# Editing a minibinder against an Inovirus Gp2 family protein

The binder covered a surface made mostly of loops on an Inovirus Gp2 family protein from Aliidiomarina. Beside those loops, a short helical stretch presented a tryptophan, and the patch mixed hydrophobic side chains with polar groups and both kinds of charge. The binder was a helical miniprotein of 86 residues.

Target sequence, possibly one domain of the protein: MNKRLAANRNLNLHYEPTYKGFACNQSQGPLIVEYLDANLSVMNGALNDHPRTLVVRIDLLFPRFYQCDDDNSVITRFIEKLRYCINVDCRQRRANGARVHDTRLRYIWCREETDESNGHYHMLLFVNRDTYFQLGNFQSFDKGLAGMINTAWAYALKLEHWNAIGTVNFPENPLYHLQEGSPDFAQVFQDVFYRASYLAKAKTKTYGNRYRSFGVSQI

Starting binder sequence: QYFLDPDTDLTPEEILERFRRKFEAYLEENPSRERARAYRRFLEAMEAVAASGDDSRAAKEALIDLILELFEVVDRIVEEERRRRR

Structure prediction before any mutation:
């Protein structure tokens, strides 16, 4: 049982079913310790920003014939565009007379690849639950949080919306409602950590000279 | 999972239904007589493939090829519409 990842010896492997008292998803082999710590840091930072936090789980896919760049510029463009869309949405809602709470966007992403595909991104997004409490219509290109996510990904791919159809996936149970002080807080925090731990798995990630396979928002 | 892929576990009928829901939402949010007309022309052929009962990879490829061809037609329509506005 190796203590360090062979592909990057600065990364430590975690084999136990729990980490710092939280259950981990070990279904796909060992997890990366440094990524589990980053997951906790993001979760705690999100709650420090907003004691009522909405967590959104998404998958970002590429069209079958898409020619990916050999870097993570696409996920950077997605994040920047999504942040812009959120700011515009909040300004428009305030201009229409609604009281809209400020929100900071935090995130965790990983890039997963197989020999047969361009790969895809698994992602968790963290926003103020007082600003967004639901995704809205998953099919929308311009309405609600889901519409903004769909728009941001099409933009990041440099595709028109119709060409990006099917590239955003909202998995089963994509939302978590973290609320400090609620009776269910500890259980929901545990559920989010368990879900996020999948992104920390060592397998199916690229290490070394192409591009990094894991990223988080800054503290 | 990405559904415009002939290796998907979905049937052609399921692929078409997912595509229709998304593309019709797009048309509703972005009304255009020319885009709607193009969609109706391709939809007839797509429905014929999906209703054939052939769930093979080749049938999925044929359906997906029709969808991709529609995207190319819509690209041209949107480019022309944008030029008219300039």
């Amino acid at each position: 049982m190796n203590k360090r990842l062979a592909a990057n010896r600065n990364l430590n492997l975690h084999y136990e079913p729990t980490y710092k008292g939280f259950a981990c998803n070990q279904s796909q082999g060992p997890l990366i310790v440094e990524y589990l710590d980053a997951n906790l840091s993001v979760m705690n930072g999100a709650l420090n920003d907003h004691p009522r936090t909405l967590v959104v789980r998404i998958d970002l896919l590429f069209p079958r014939f898409y020619q990916c760049d050999d870097d993570n510029s696409v996920i950077t463009r997605f994040i920047e565009k999504l942040r812009y869309c959120i700011n515009v949405d909040c300004r428009q809602r305030r201009a229409n007379g609604a009281r809209v709470h400020d929100t900071r966007l935090r995130y965790i992403w990983c890039r997963e690849e197989t020999d047969e595909s361009n790969g895809h991104y698994h992602m968790l997004l963290f926003v103020n639950r007082d600003t967004y409490f639901q995704l809205g219509n998953f099919q929308s290109f311009d309405k609600g949080l889901a519409g903004m996510i769909n728009t941001a990904w099409a933009y990041a791919l440099k595709l028109e919306h119709w060409n990006a159809i099917g590239t955003v996936n909202f998995p089963e149970n994509p939302l978590y409602h973290l609320q400090e002080g609620s009776p269910d807080f500890a259980q929901v925090f545990q559920d989010v950590f368990y879900r996020a731990s999948y992104l920390a798995k060592a397998k199916t990630k690229t290490y070394g000279n192409r591009y990094r396979s894991f990223g988080v928002s800054q503290i | 999972q990405y559904f415009l892929d002939p290796d998907t576990d979905l049937t052609p009928e399921e692929i078409l239904e997912r595509f229709r829901r998304k593309f019709e939402a797009y048309l509703e949010e972005n009304p255009s007589r020319e885009r709607a007309r193009a969609y109706r022309r391709f939809l007839e052929a797509m429905e014929a493939v999906a209703a054939s009962g052939d769930d093979s990879r080749a049938a999925k490829e044929a359906l997906i090829d029709l969808i991709l061809e529609l995207f190319e037609v819509v690209d041209r329509i949107v480019e022309e519409e944008r030029r008219r506005r300039r």

At the outset, the binder's N-terminal loop lay against target L61, P63, R64, G166 and T167. Its first helix ran past target F138 to D142 and reached W162 and I165, while its third helix met target E160, W162 and N163.

All structures and changes in binding were computed, not measured. Each mutant was made from, and compared with, the baseline, meaning the best design up to that point.

## 1. Y to A at position 2 and K to G at position 22

This mutant was predicted to bind more weakly, and the starting design remained the baseline. Binder Y2, in the N-terminal loop, had rested against target L61, P63, R64, G166 and T167. Binder K22, in the first helix, had hydrogen-bonded to the backbone of target F138 and touched Q139, F141 and I165. Both edits removed large side chains, but the mutant could not be placed reliably, and neither edit could be blamed alone.

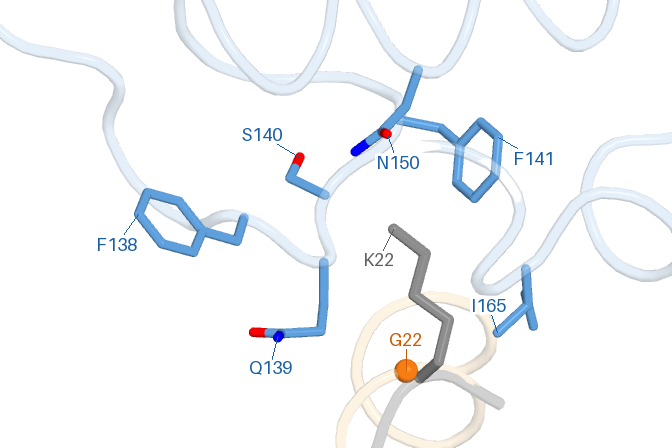
K to G at position 22 near target F138, Q139, F141 and I165, with the old side chain gray, the new residue orange and target residues blue. Throughout, dashed lines are the polar contacts of just the one model drawn; a bond that most other predictions lack is treated as absent in the text.

## 2. Y to A at position 26

Predicted binding became far weaker, so the baseline stood. From the first helix, binder Y26 had contacted target F141 and W162. Alanine's methyl group offers little surface to such aromatic neighbors. The mutant's placement was uncertain, but this single edit suggested that the tyrosine supplied important packing.

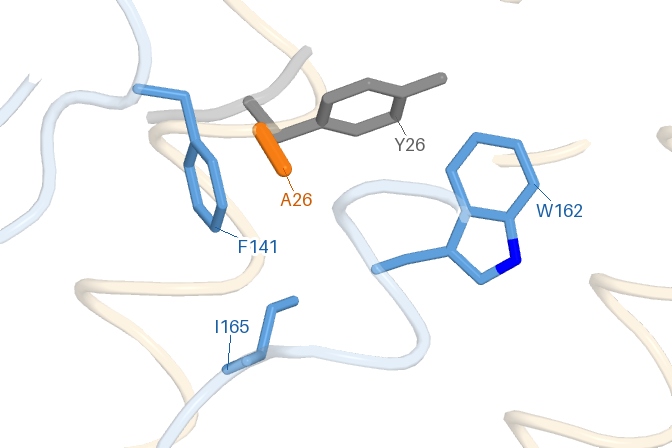
Y to A at position 26, with target F141, W162 and I165.

## 3. E to L at position 29

The mutant was predicted to bind much more weakly and was set aside. Binder E29, also in the first helix, had hydrogen-bonded to target S140 and the backbone of F141, despite lying near the negative D142. Leucine removes that like charge but cannot accept hydrogen bonds. No dependable structure emerged, though the bonds were probably worth more than the repulsion cost.

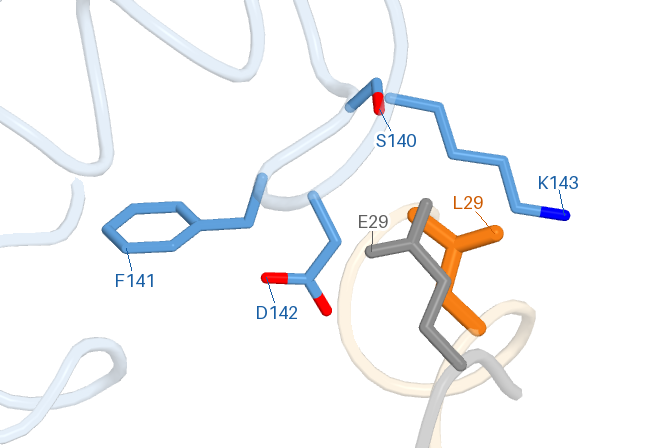
E to L at position 29, with target S140, F141 and D142.

## 4. Y to M at position 26 and E to L at position 29

The prediction was for far weaker binding, leaving the baseline unchanged. Flexible methionine replaced the binder ring beside target F141 and W162, while leucine again removed the carboxylate facing S140. The complex was not modelled with confidence. Since the leucine had been so costly alone, this pair said little about methionine.

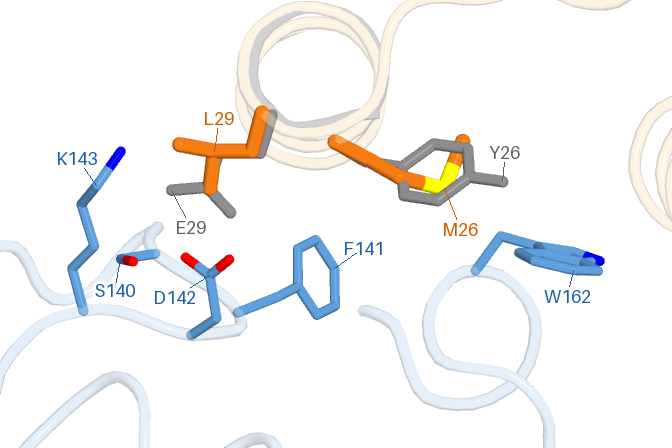
E to L at position 29 and Y to M at position 26, laid onto the earlier design's pose, with target S140, F141, D142 and W162.

## 5. P to E at position 6 and K to F at position 22

This pair was predicted to bind far more weakly and was dropped. Binder P6 had touched target R64 from the N-terminal loop. Glutamate could in principle pair with arginine, but it gives up proline's rigidity. Phenylalanine at binder position 22 put a bulky ring where a flexible lysine had reached the backbone of target F138. Without a trustworthy placement, either explanation remained possible.

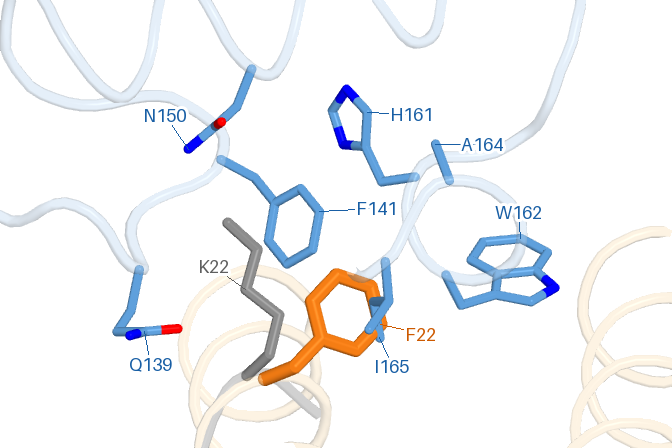
K to F at position 22, laid onto the earlier design's pose, with target Q139, F141, W162 and I165.

## 6. L to E at position 68 and V to L at position 74

The mutant was predicted to bind more tightly and became the baseline. Both positions lay in the third helix. Binder L68 had only grazed target F65, whereas E68 formed a salt bridge with target R64. Binder L74 kept the contact with target W162 that valine had made.

Binder D65 also gained a salt bridge to target R64, and binder R57 no longer sat close to that like charge. Better charge pairing was a plausible cause, although the larger leucine may have contributed.

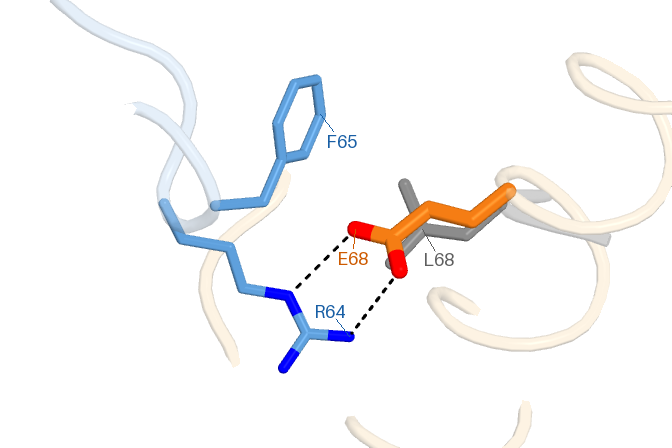
L to E at position 68, with target R64 and F65.

## 7. E to D at position 61

Tighter binding was predicted, and the edit was carried forward. In the third helix, binder E61 and its replacement D61 both formed a salt bridge with target R64. Elsewhere, binder F3 gained contact with target I165 as binder F19 and F71 lost it, and binder E29 came against target D142. The shorter acid may have favored a different seating, but the contacts did not clearly explain the gain.

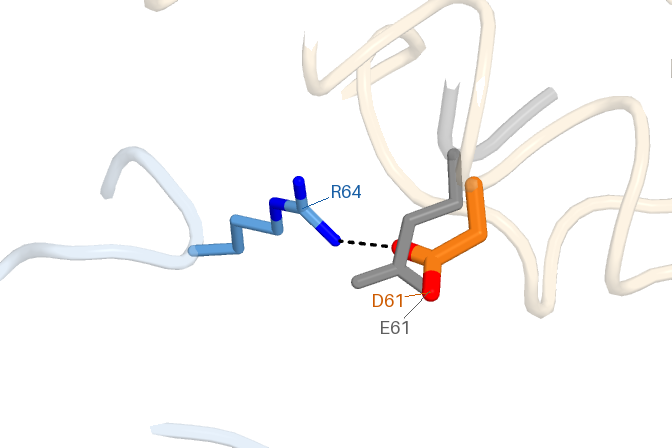
E to D at position 61, with target R64.

## 8. A to T at position 25

This mutant was predicted to bind more weakly, so the baseline kept its alanine. Either residue touched target Q139 from the first helix. With threonine, binder R21 also reached Q139, and binder K22 traded its hydrogen bond to Q139 for one to the backbone of target F138. The branched side chain may have disturbed this neighborhood while lysine occupied position 22, though the contacts gave no firm answer.

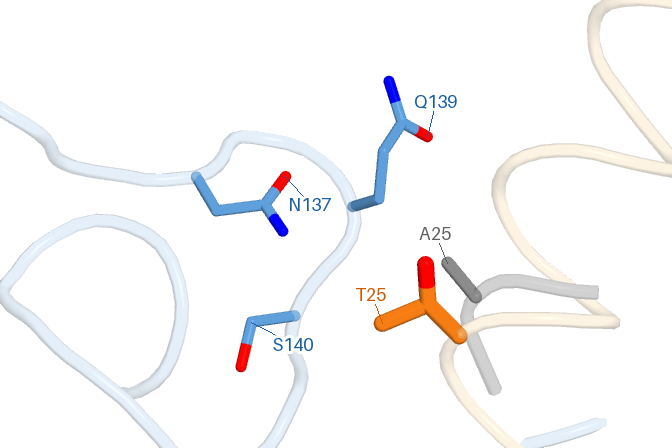
A to T at position 25, with target N137, Q139 and S140.

## 9. F to W at position 3 and R to Y at position 82

Binding was predicted to be much weaker, and neither edit was kept. Binder F3 had lain against target I165 and G166, where a larger ring might not fit. Binder R82, late in the third helix, had formed a salt bridge with target E160, which neutral tyrosine cannot reproduce. The mutant had no reliable placement to help distinguish these possibilities.

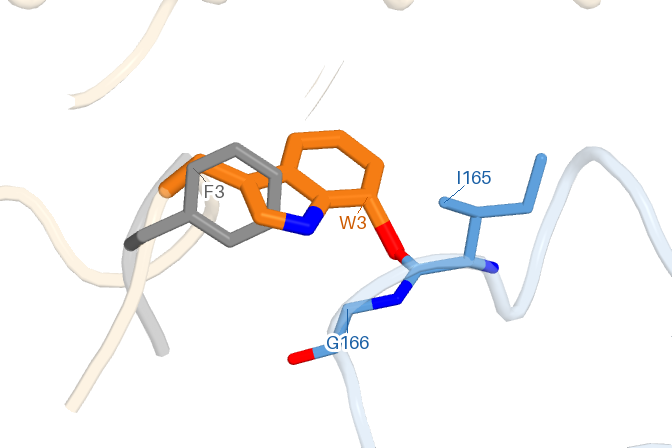
F to W at position 3, with target I165 and G166.

## 10. K to G at position 22 and F to Y at position 71

This mutant was predicted to bind far more tightly and took over as the baseline. In the third helix, binder Y71 kept phenylalanine's contacts with target W162 and N163, including a hydrogen bond from its own backbone. Its hydroxyl added a bond to the backbone of W162.

Binder G22 gave up lysine's hydrogen bond to target Q139 and only brushed Q139 and I165. Nearby, binder R21 reached target Q139 and binder F23 reached W162. Glycine may have let the helix settle closer while tyrosine added a polar anchor, but their shares could not be separated.

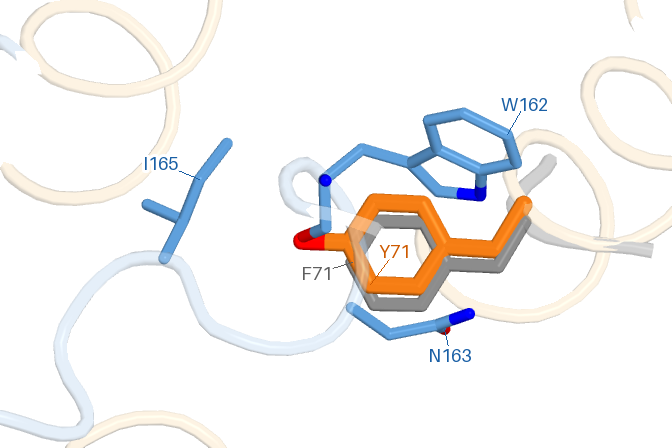
F to Y at position 71, with target W162, N163 and I165.

## 11. Y to Q at position 71

Predicted binding was about the same, and tyrosine stayed in the baseline. Binder Q71 still hydrogen-bonded to the backbone of target W162 and touched W162 and N163. The binder shifted, with its Y2 losing target G166 and T167 and its F19 and Y26 gaining I165. An aromatic ring thus seemed dispensable here, at least when the replacement could donate a hydrogen bond.

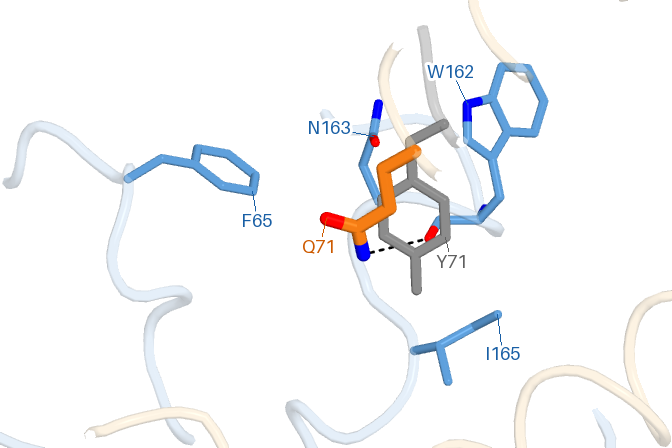
Y to Q at position 71, with target W162, N163 and I165.

## 12. G to L at position 22 and E to D at position 29

The mutant was predicted to bind far more weakly and was not retained. Binder L22 made fuller contact with target Q139 and I165 than glycine had. Binder D29, however, lost glutamate's hydrogen bonds to target S140 and the backbones of F141 and D142, while staying near the charge of D142. Binder F3 and P6 also lost their contacts. Aspartate was probably too short, consistent with the cost of removing glutamate in mutant 3, but leucine's bulk may also have mattered.

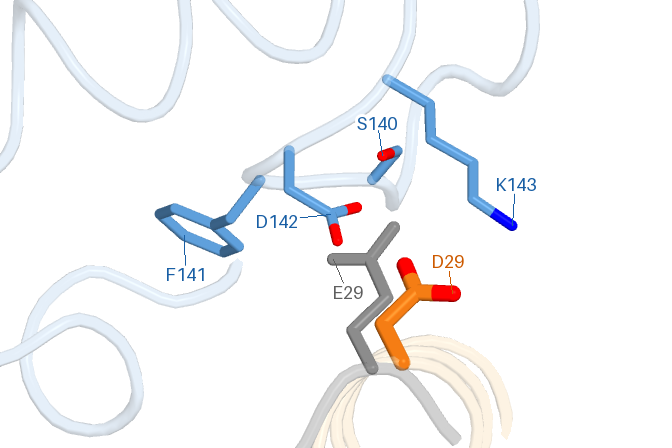
E to D at position 29, with target S140, F141 and D142.

## 13. A to T at position 25 and V to A at position 78

Essentially no change in binding was predicted, so the baseline held. Binder T25 still touched target Q139, and binder A78, in the third helix, still reached W162 despite being smaller. Binder D75 regained a hydrogen bond to target W162. Both edits may have been tolerated, or their effects may have cancelled.

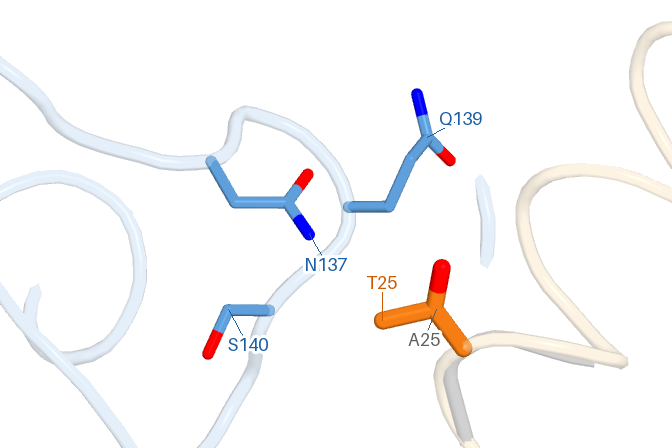
A to T at position 25, with target N137, Q139 and S140.

## 14. Y to A at position 2 and Y to L at position 71

Much weaker binding was predicted, and the baseline kept both tyrosines. Alanine removed the binder ring that had covered target L61, P63, G166 and T167. Leucine's side chain could not hydrogen-bond to the backbone of target W162 as tyrosine and glutamine had. Either loss could have mattered, and the mutant's position on the target was unresolved.

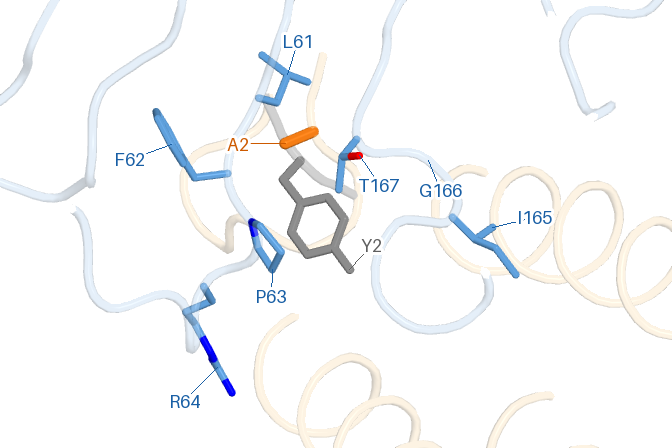
Y to A at position 2, with target L61, P63, G166 and T167.

## 15. A to T at position 25 and R to P at position 33

This pair was predicted to bind more tightly and became the baseline. Binder T25 touched target Q139, as alanine had. Position 33, in the binder's second helix, made no lasting target contact as either arginine or proline, so the contacts did not explain the gain. Proline may have stiffened the binder locally, but it was never tried alone.

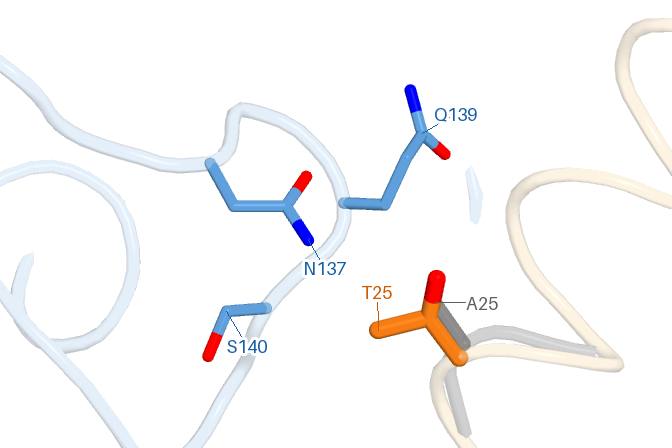
A to T at position 25, with target N137, Q139 and S140.

## What the predictions favored on this target

Mutant 15 was the best design overall, predicted to bind far more tightly than the start, with a confidently modelled interface. It carried G22, T25, P33, D61, E68, Y71 and L74.

Final binder sequence: QYFLDPDTDLTPEEILERFRRGFETYLEENPSPERARAYRRFLEAMEAVAASGDDSRAAKDALIDLIEELYEVLDRIVEEERRRRR

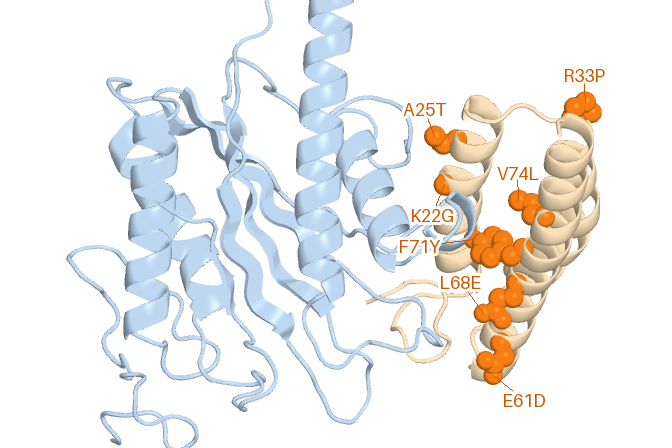
The whole final complex, with the target pale blue, the binder pale orange and side chains that differ from the start as orange spheres.

The predictions favored surrounding target W162 with binder F23, Y26, L74 and V78, plus a hydrogen-bond donor at position 71, either tyrosine or glutamine. The clearest single-edit evidence supported keeping Y26 large and keeping E29, whose carboxylate reached the target loop from S140 to D142.

Acids facing target R64 accompanied gains, although the salt bridges from binder positions 61 and 68 were not among the final design's contacts. Paired edits gave more tentative support for glycine at binder position 22, for Y2 and F3 against the target's loops, and for R82 opposite target E160.

The changes to avoid were alanine at binder position 26 and leucine at 29. Aspartate at 29, alanine at 2, leucine at 71 and bulky hydrophobic residues at 22 were also suspect, though each appeared only alongside another edit.